The starting design is a nanobody (VHH) directed at a YhbY family RNA-binding protein from Methylomicrobium lacus, and its modelled complex leaves it uncertain where the binder sits on the target.

Target sequence: MNSTDKKQLRAEAHSQKPVIMIGQAGLTPAVLAEIEIALDCHELLKVRIRAEREDRQRISQEIIASTGAELIQMIGQIAVLYRSNPEKRIKKEAPIKKSKPKPKPKPKPKPKKDFTNRW

Starting design: QVQLVESGGGSVQPGESLRLSCQASGRISGLLAMAWYRQAPGKQRELVARINLLGKPRYGDSAWGRFTISRDNTRNTVYLQMTSLNVEDTAVYYCNGRGLDDDNPYKLEKYWGRGTQVTVSS

Predicted starting complex, target first:
């Protein structure tokens, strides 16, 4: 993404309110799932990270690594994230009835056991 | 700190399938995502597929509809199932991991395997 595109995204995000709040528990599996859904729906997303500066930096890096989103801007507690969703942009070329890749399977809520075994 | 070992590469004919495996070991508790990249001769390395802690996959353009990334948490292993292979899929496939450093949790680390060769020729 070039600098002109980032500047335009920052301007678009300026008037938006945060969609997702991250509290003292940090980036939990439930919060990560919310962020994934929101990025798929909106592509441009504000997240408030209610943490000290160093923890905000760590949490923002966790989000980027886990979601593949790009950090457009960080102002105080607000992280502005962008991730394109190709399924929303079905017109890269003339519409062709390509056999649809199966949309992502419905995400199952992950039990807490899966989170404690992080890999 | 994290070791990534790929397996499953080889030579196949167009239309055939292969399954690549990448096993992670070492300090894997800090891993946040694993991915497959590939590099064909004369081309830059490109993302093939990525999978995060929740098991959510994402695919690069070259893999869409033909490849499937999955994971087995009990074996700390990520797979790439490749189907309908063609000669353009010939490349070295690299396993990649991203996570936080244990000693500096504000530093995002990237880990790479040695790669496994996939050759598709008729």
């Amino acid at each position: 993404m070039n600098s002109t595109d980032k500047k335009q995204l920052r301007a678009e995000a300026h008037s938006q309110k945060p969609v997702i709040m991250i509290g003292q528990a940090g980036l939990t599996p439930a919060v990560l799932a919310e962020i994934e859904i929101a990025l798929d729906c909106h592509e441009l997303l504000k997240v408030r990270i209610r943490a000290e500066r160093e923890d905000r930096q760590r949490i923002s890096q966790e989000i980027i690594a886990s979601t593949g989103a790009e950090l457009i801007q960080m102002i105080g507690q607000i992280a502005v994230l962008y991730r394109s969703n190709p399924e929303k942009r079905i017109k890269k070329e003339a519409p062709i009835k390509k056999s649809k890749p199966k949309p992502k399977p419905k995400p199952k809520p992950k039990p807490k056991k899966d989170f404690t075994n992080r890999w | 700190q994290v070791q990534l070992v790929e397996s499953g590469g080889g030579s196949v004919q167009p239309g055939e399938s292969l399954r690549l495996s990448c096993q992670a070991s070492g300090r894997i508790s800090g891993l946040l995502a694993m991915a497959w990249y590939r590099q064909a001769p004369g081309k830059q390395r490109e993302l093939v597929a990525r999978i995060n802690l929740l098991g959510k996959p994402r695919y690069g353009d070259s893999a869409w509809g033909r490849f499937t990334i999955s994971r087995d948490n009990t074996r700390n292993t990520v797979y790439l199932q490749m189907t309908s292979l063609n000669v353009e899929d010939t490349a070295v496939y690299y396993c990649n991991g991203r996570g936080l450093d244990d000693d500096n949790p504000y530093k995002l680390e990237k880990y790479w395997g040695r790669g496994t060769q996939v050759t598709v020729s008729s």

All structures and binding outcomes here come from computational prediction, not from measurement. Residues are numbered sequentially along each chain rather than by an antibody convention.

## Trial 1: Y106D

Y106D replaces an aromatic residue in the binder's CDR3, whose contacts are undefined, with a short acidic one. Given this mutation, the variant is expected to fall short of the starting design in binding the target. Its placement is also uncertain, so no contact explains the result, and the starting design remains the current lead.

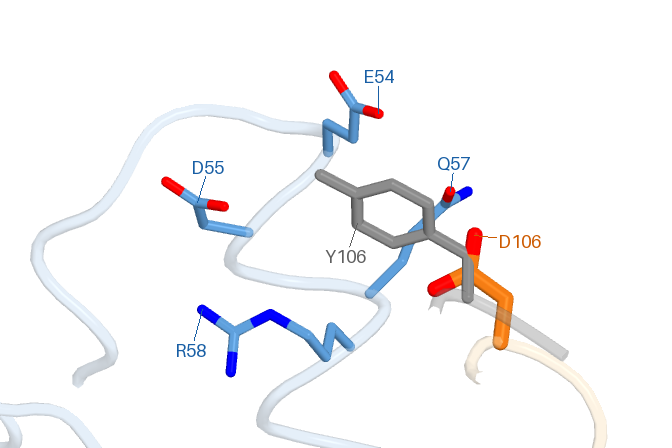
Y106D is shown with target Glu54, Asp55, Gln57 and Arg58, with the old side chain in gray, the new one in orange and target residues in blue. Throughout, dashed lines are the polar contacts of just the one model drawn; the text follows the consensus of the predictions, so the two can differ.

## Trial 2: I51P

I51P puts proline in place of binder Ile51, a CDR2 residue with no established partner. Predicted binding is worse than that of the current lead. The complex stays unresolved, although proline, which restricts the backbone and lacks an amide hydrogen, may distort the base of the loop.

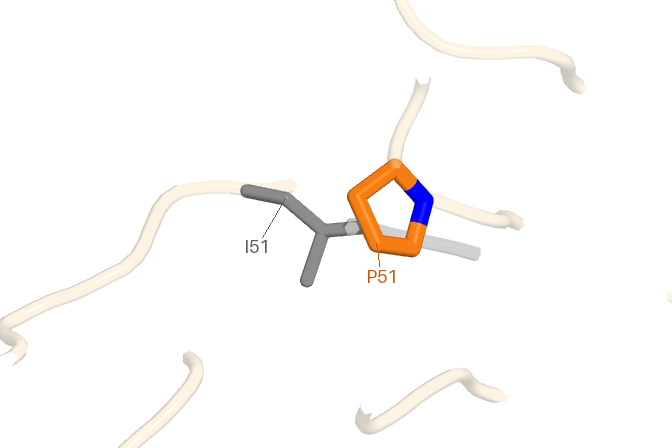
I51P is shown with no target residue near enough to draw.

## Trial 3: L32N/M34L

L32N/M34L makes binder Leu32 polar and exchanges Met34 for a branched side chain, at CDR1 positions whose contacts are unknown. The pair is a predicted loss for binding. No reliable interface emerges, and the effects of the two mutations cannot be separated.

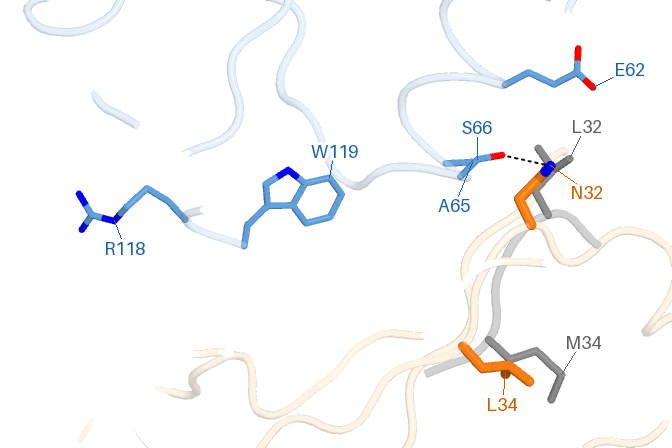
L32N/M34L is shown with target Glu62, Ala65, Ser66, Arg118 and Trp119.

## Trial 4: L31M

L31M exchanges binder Leu31, which has no assignable contacts in CDR1, for the more flexible methionine. The variant is expected to bind less well than the current lead. It too lacks a settled position, but the result suggests that hydrophobicity alone is not enough to replace this leucine.

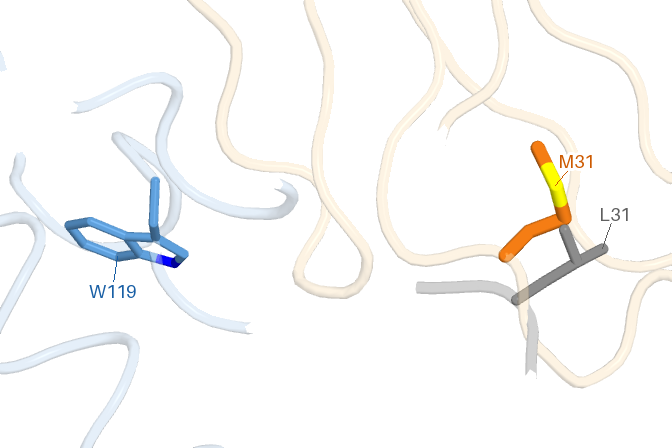
L31M is shown with target Trp119.

## Trial 5: L31Y

L31Y replaces the same leucine with a large aromatic ring bearing a hydroxyl group. Computed binding is weaker than that of the current lead. The ring may fit CDR1 poorly, though the complex is too uncertain to show a cause.

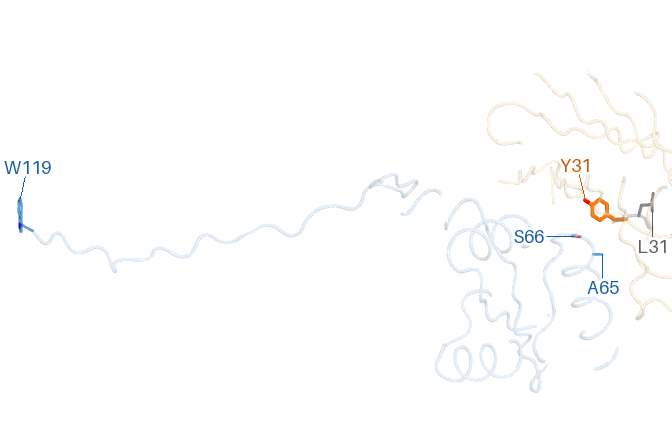
L31Y is shown with target Ala65, Ser66 and Trp119.

## Trial 6: A33F

A33F adds a phenyl ring to binder Ala33, another CDR1 residue without a known partner. The mutation is a modelled loss for binding. The binder's placement remains unclear, and crowding of its own neighbouring loops is one possible reason for the loss.

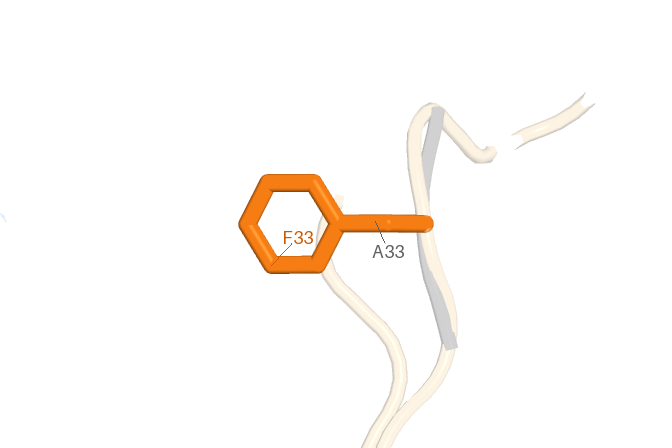
A33F is shown with no target residue within drawing distance.

## Trial 7: L31I

L31I keeps the size of binder Leu31, still without defined contacts, but moves its branch point next to the backbone. The variant is expected to trail the current lead in binding. No dependable contacts appear, but since methionine and tyrosine also fare worse, the loop may prefer leucine's particular shape.

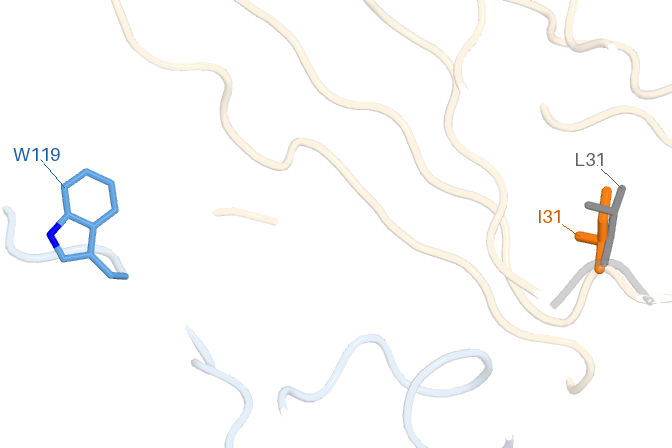
L31I is shown with target Trp119.

## Trial 8: L31G/Y106G

L31G/Y106G removes the side chains of binder Leu31 in CDR1 and Tyr106 in CDR3, neither of which has an established partner. Predicted binding is poorer than that of the current lead. The interface is again undefined. Glycine may loosen the loops, but neither mutation can be blamed individually.

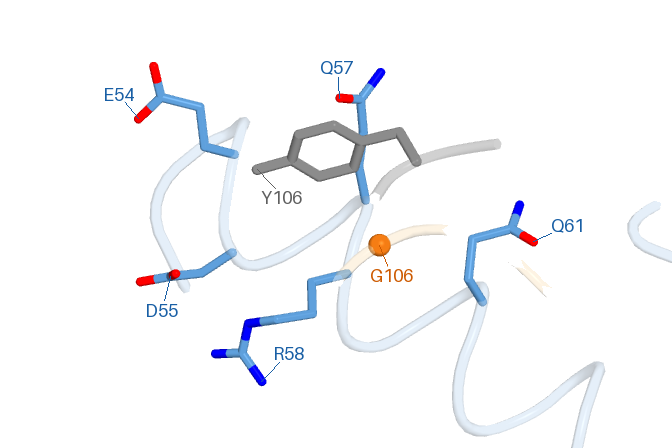
Y106G is shown with target Glu54, Asp55, Gln57, Arg58 and Gln61.

## Trial 9: R58N

R58N replaces binder Arg58, a long, positively charged CDR2 residue of uncertain contacts, with a short neutral amide. The mutation is a large predicted gain for binding. The binder now adopts a well-defined position, with its Asn58 resting against Arg83 in a target loop. An arginine here would probably bring like charges together, so relief of repulsion or crowding is a plausible explanation. R58N is carried forward in the current lead.

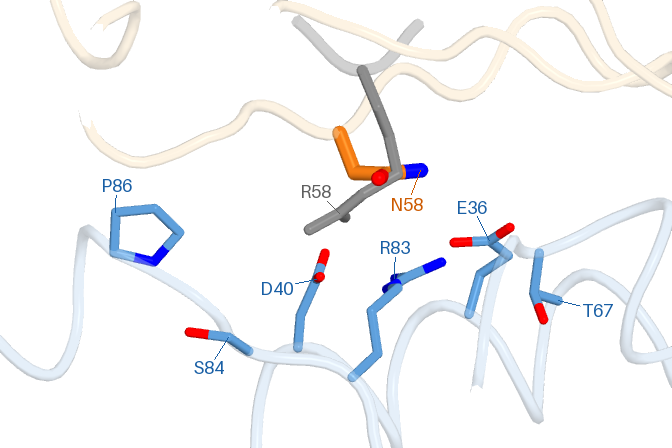
R58N is shown with target Glu36, Asp40, Thr67, Arg83, Ser84 and Pro86.

## Trial 10: L32T

L32T places a smaller, more polar residue at binder Leu32 in CDR1, which lies against Glu62 and Ala65 on a target helix. The variant is expected to fall far short of the current lead in binding. It can no longer be placed reliably on the target. Leucine probably provides nonpolar cover for this helix that threonine cannot, a reading compatible with the earlier loss for L32N/M34L.

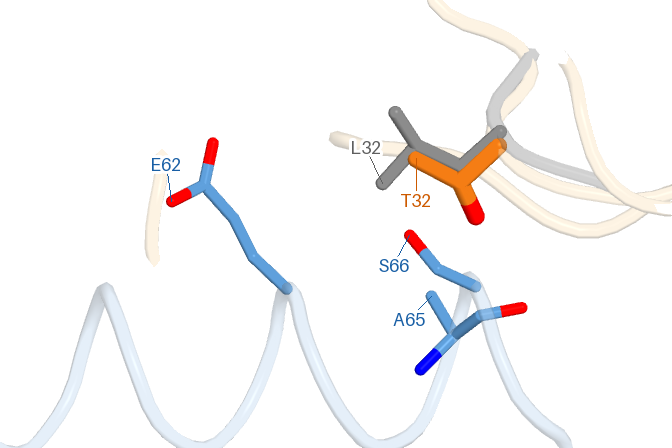
L32T is shown with target Glu62, Ala65 and Ser66.

## Trial 11: G30D/L54I

G30D/L54I alters binder Gly30 in CDR1, which makes no consistent target contact, and Leu54 in CDR2, which sits on the target's Pro29, Leu32 and Ala33. Predicted binding is better than that of the current lead.

Binder Asp30 likewise has no regular partner, and Ile54 covers the same nonpolar helical patch. Nearby, binder Asn52 now meets target Ser66 and hydrogen bonds to its backbone, while binder Asn58 trades packing against target Arg83 for a hydrogen bond to it. Isoleucine may seat CDR2 more favourably, or aspartate may act indirectly through CDR1, but the trial isolates neither. Both mutations join R58N in the current lead.

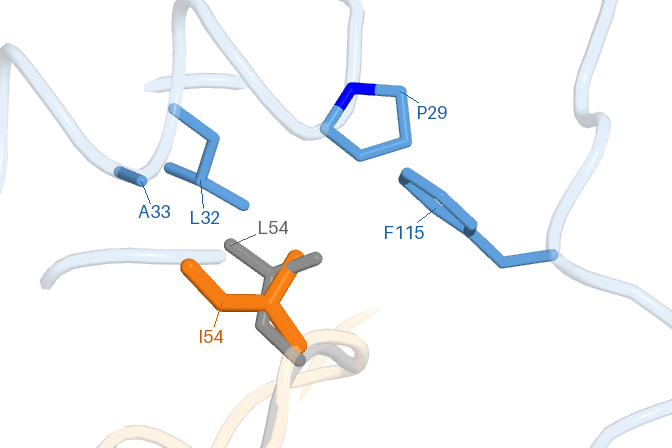
L54I is shown with target Pro29, Leu32, Ala33 and Phe115.

## Trial 12: K110N

K110N shortens and neutralises binder Lys110, a CDR3 residue with no persistent target contact. The mutation is a large computed loss for binding. Asn110 does not engage the target either, yet the binder shifts position. Direct contacts do not explain the result, and the lysine may instead help to shape CDR3.

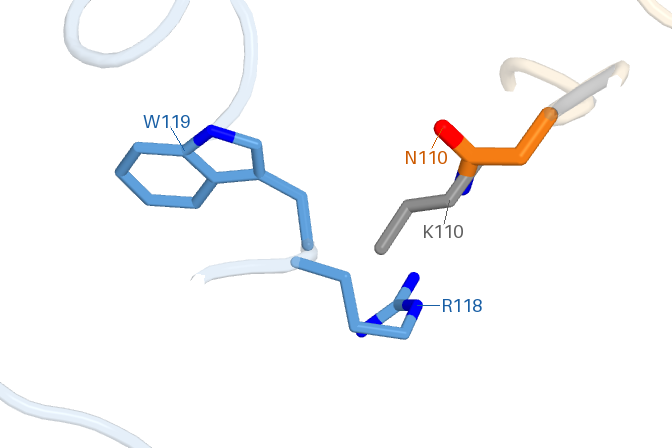
K110N is shown with target Arg118 and Trp119.

## Trial 13: Y59H

Y59H substitutes a smaller, more polar ring for binder Tyr59 in CDR2, which only grazes target Pro86. The variant is expected to bind more weakly than the current lead. His59 keeps that marginal contact, and binder Asn58 regains packing against target Arg83. These contacts offer no clear reason for the loss, so tyrosine may matter mainly for the binder's own structure.

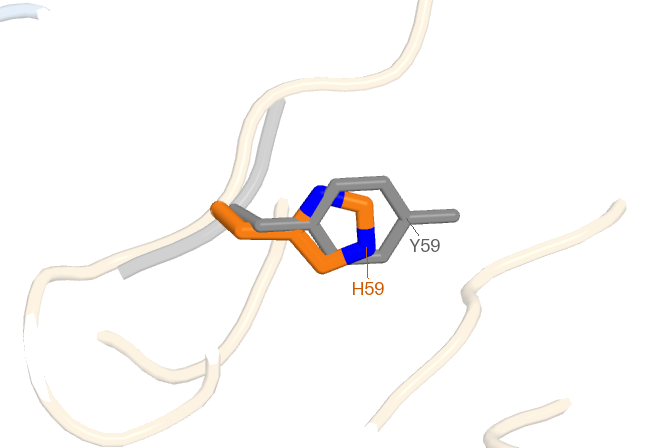
Y59H is shown with no target residue close enough to include.

## Trial 14: Y106I

Y106I puts an aliphatic side chain at binder Tyr106 in CDR3, which lies along Glu54, Gln57 and Arg58 of a target helix. Modelled binding is about on par with that of the current lead, which is retained. Ile106 loses target Glu54 but still meets Gln57 and Arg58, suggesting that the ring is dispensable. A preference for nonpolar bulk would also fit the losses with Y106D and L31G/Y106G, though those arise in a design without a defined interface.

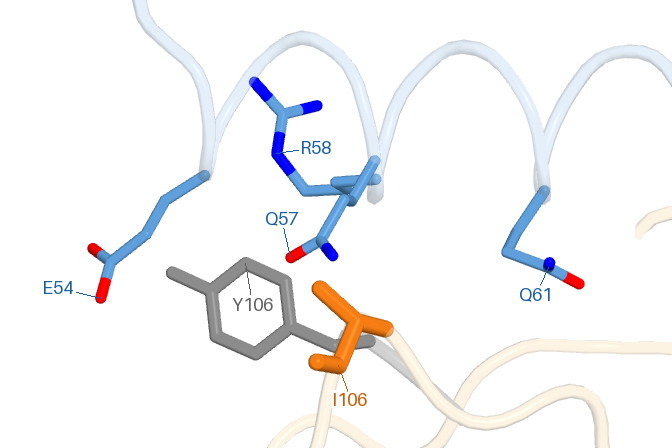
Y106I is shown with target Glu54, Gln57, Arg58 and Gln61.

## Trial 15: R98L

R98L makes a hydrophobic residue of binder Arg98, which contacts target Ala65 from CDR3. The mutation is a large predicted loss for binding. Leu98 still meets Ala65, and new packing appears between binder Asn58 and target Arg83 and between binder Leu108 and target Gln61. However, binder Arg50 loses both its packing against target Thr67 and its hydrogen bond to that residue's backbone, and binder Tyr106 parts from target Glu54. Arg98 may therefore help to organise the interface beyond its own contact.

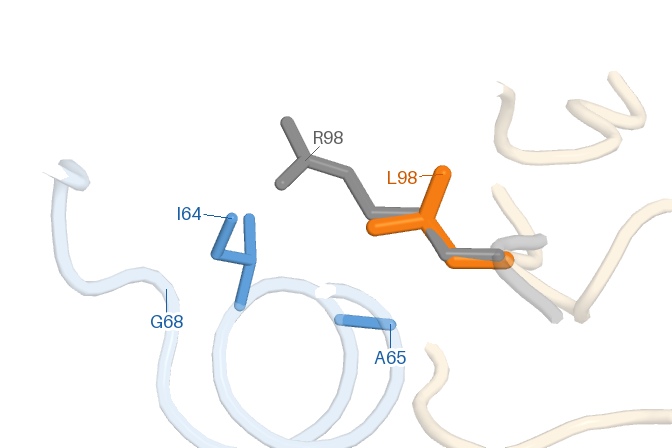
R98L is shown with target Ile64, Ala65 and Gly68.

## Trial 16: I28R/K56R

I28R/K56R introduces arginine at binder Ile28 in CDR1, which has no stable target contact, and at Lys56 in CDR2. The lysine lies against target Glu36 and forms salt bridges with Glu36 and Asp40, close to the like charge of target Arg83. The variant is expected to fall short of the current lead in binding.

Binder Arg28 finds no lasting partner, while Arg56 keeps the lysine's interactions and also reaches target Ile37. The binder shifts, bringing its Ala33 against target Ser66 and breaking the hydrogen bond from its Asn52 to the Ser66 backbone. That rearrangement may underlie the loss, but it cannot be assigned to either mutation alone.

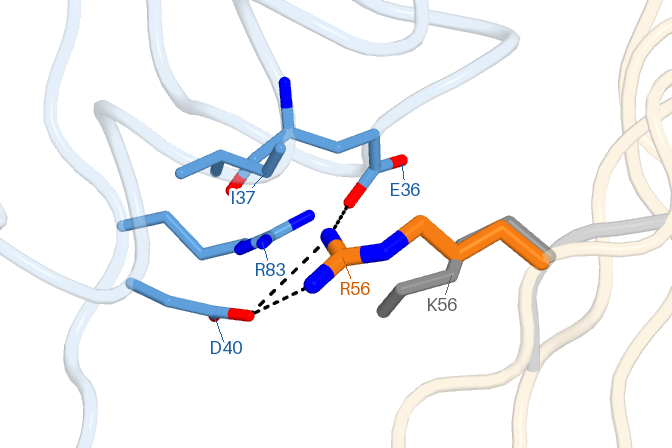
K56R is shown with target Glu36, Ile37, Asp40 and Arg83.

## The resulting design and its interface

The best design overall is G30D/L54I/R58N, which has a confidently modelled interface and is predicted to bind far better than the starting design.

Final design: QVQLVESGGGSVQPGESLRLSCQASGRISDLLAMAWYRQAPGKQRELVARINLIGKPNYGDSAWGRFTISRDNTRNTVYLQMTSLNVEDTAVYYCNGRGLDDDNPYKLEKYWGRGTQVTVSS

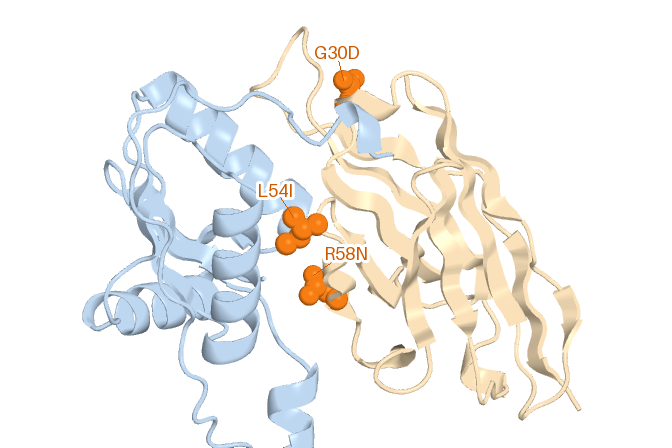
The whole final complex is shown with the target in pale blue, the binder in pale orange and the side chains of G30D/L54I/R58N as orange spheres.

On this mostly helical site, the predictions favor a CDR2 matched to the local charge and polarity. The clearest preference is for short, neutral Asn58 over arginine beside target Arg83. Binder Lys56 supplies a positive charge for target Glu36 and Asp40, and Ile54 offers an aliphatic surface to target Pro29, Leu32 and Ala33. Binder Arg50 hydrogen bonds to the backbone of target Thr67, and Asn52 to target Glu36 and the Ser66 backbone.

Along the target helix from Glu54 to Ala65, the modelled interface relies on packing by binder Leu32, Arg98, Leu100, Pro105, Tyr106 and Leu108. The predictions favor leucine at position 32 and arginine at 98, whereas 106 accepts either tyrosine or isoleucine. In the binder's framework, Asp61 forms a salt bridge with target Arg89 and Trp64 rests against target Glu87 and Ile90, though no trial tests these positions.

The predictions disfavor arginine at binder position 58, a small polar residue at 32, leucine at 98 and asparagine at 110 most strongly. They also argue against histidine at 59 and the I28R/K56R pair and, on the less certain evidence of the starting design, against proline at 51, phenylalanine at 33, aspartate at 106 and the tested replacements of Leu31. Finally, they favor caution with residues such as binder Tyr59 and Lys110, since a side chain that hardly meets the target can still matter for predicted binding.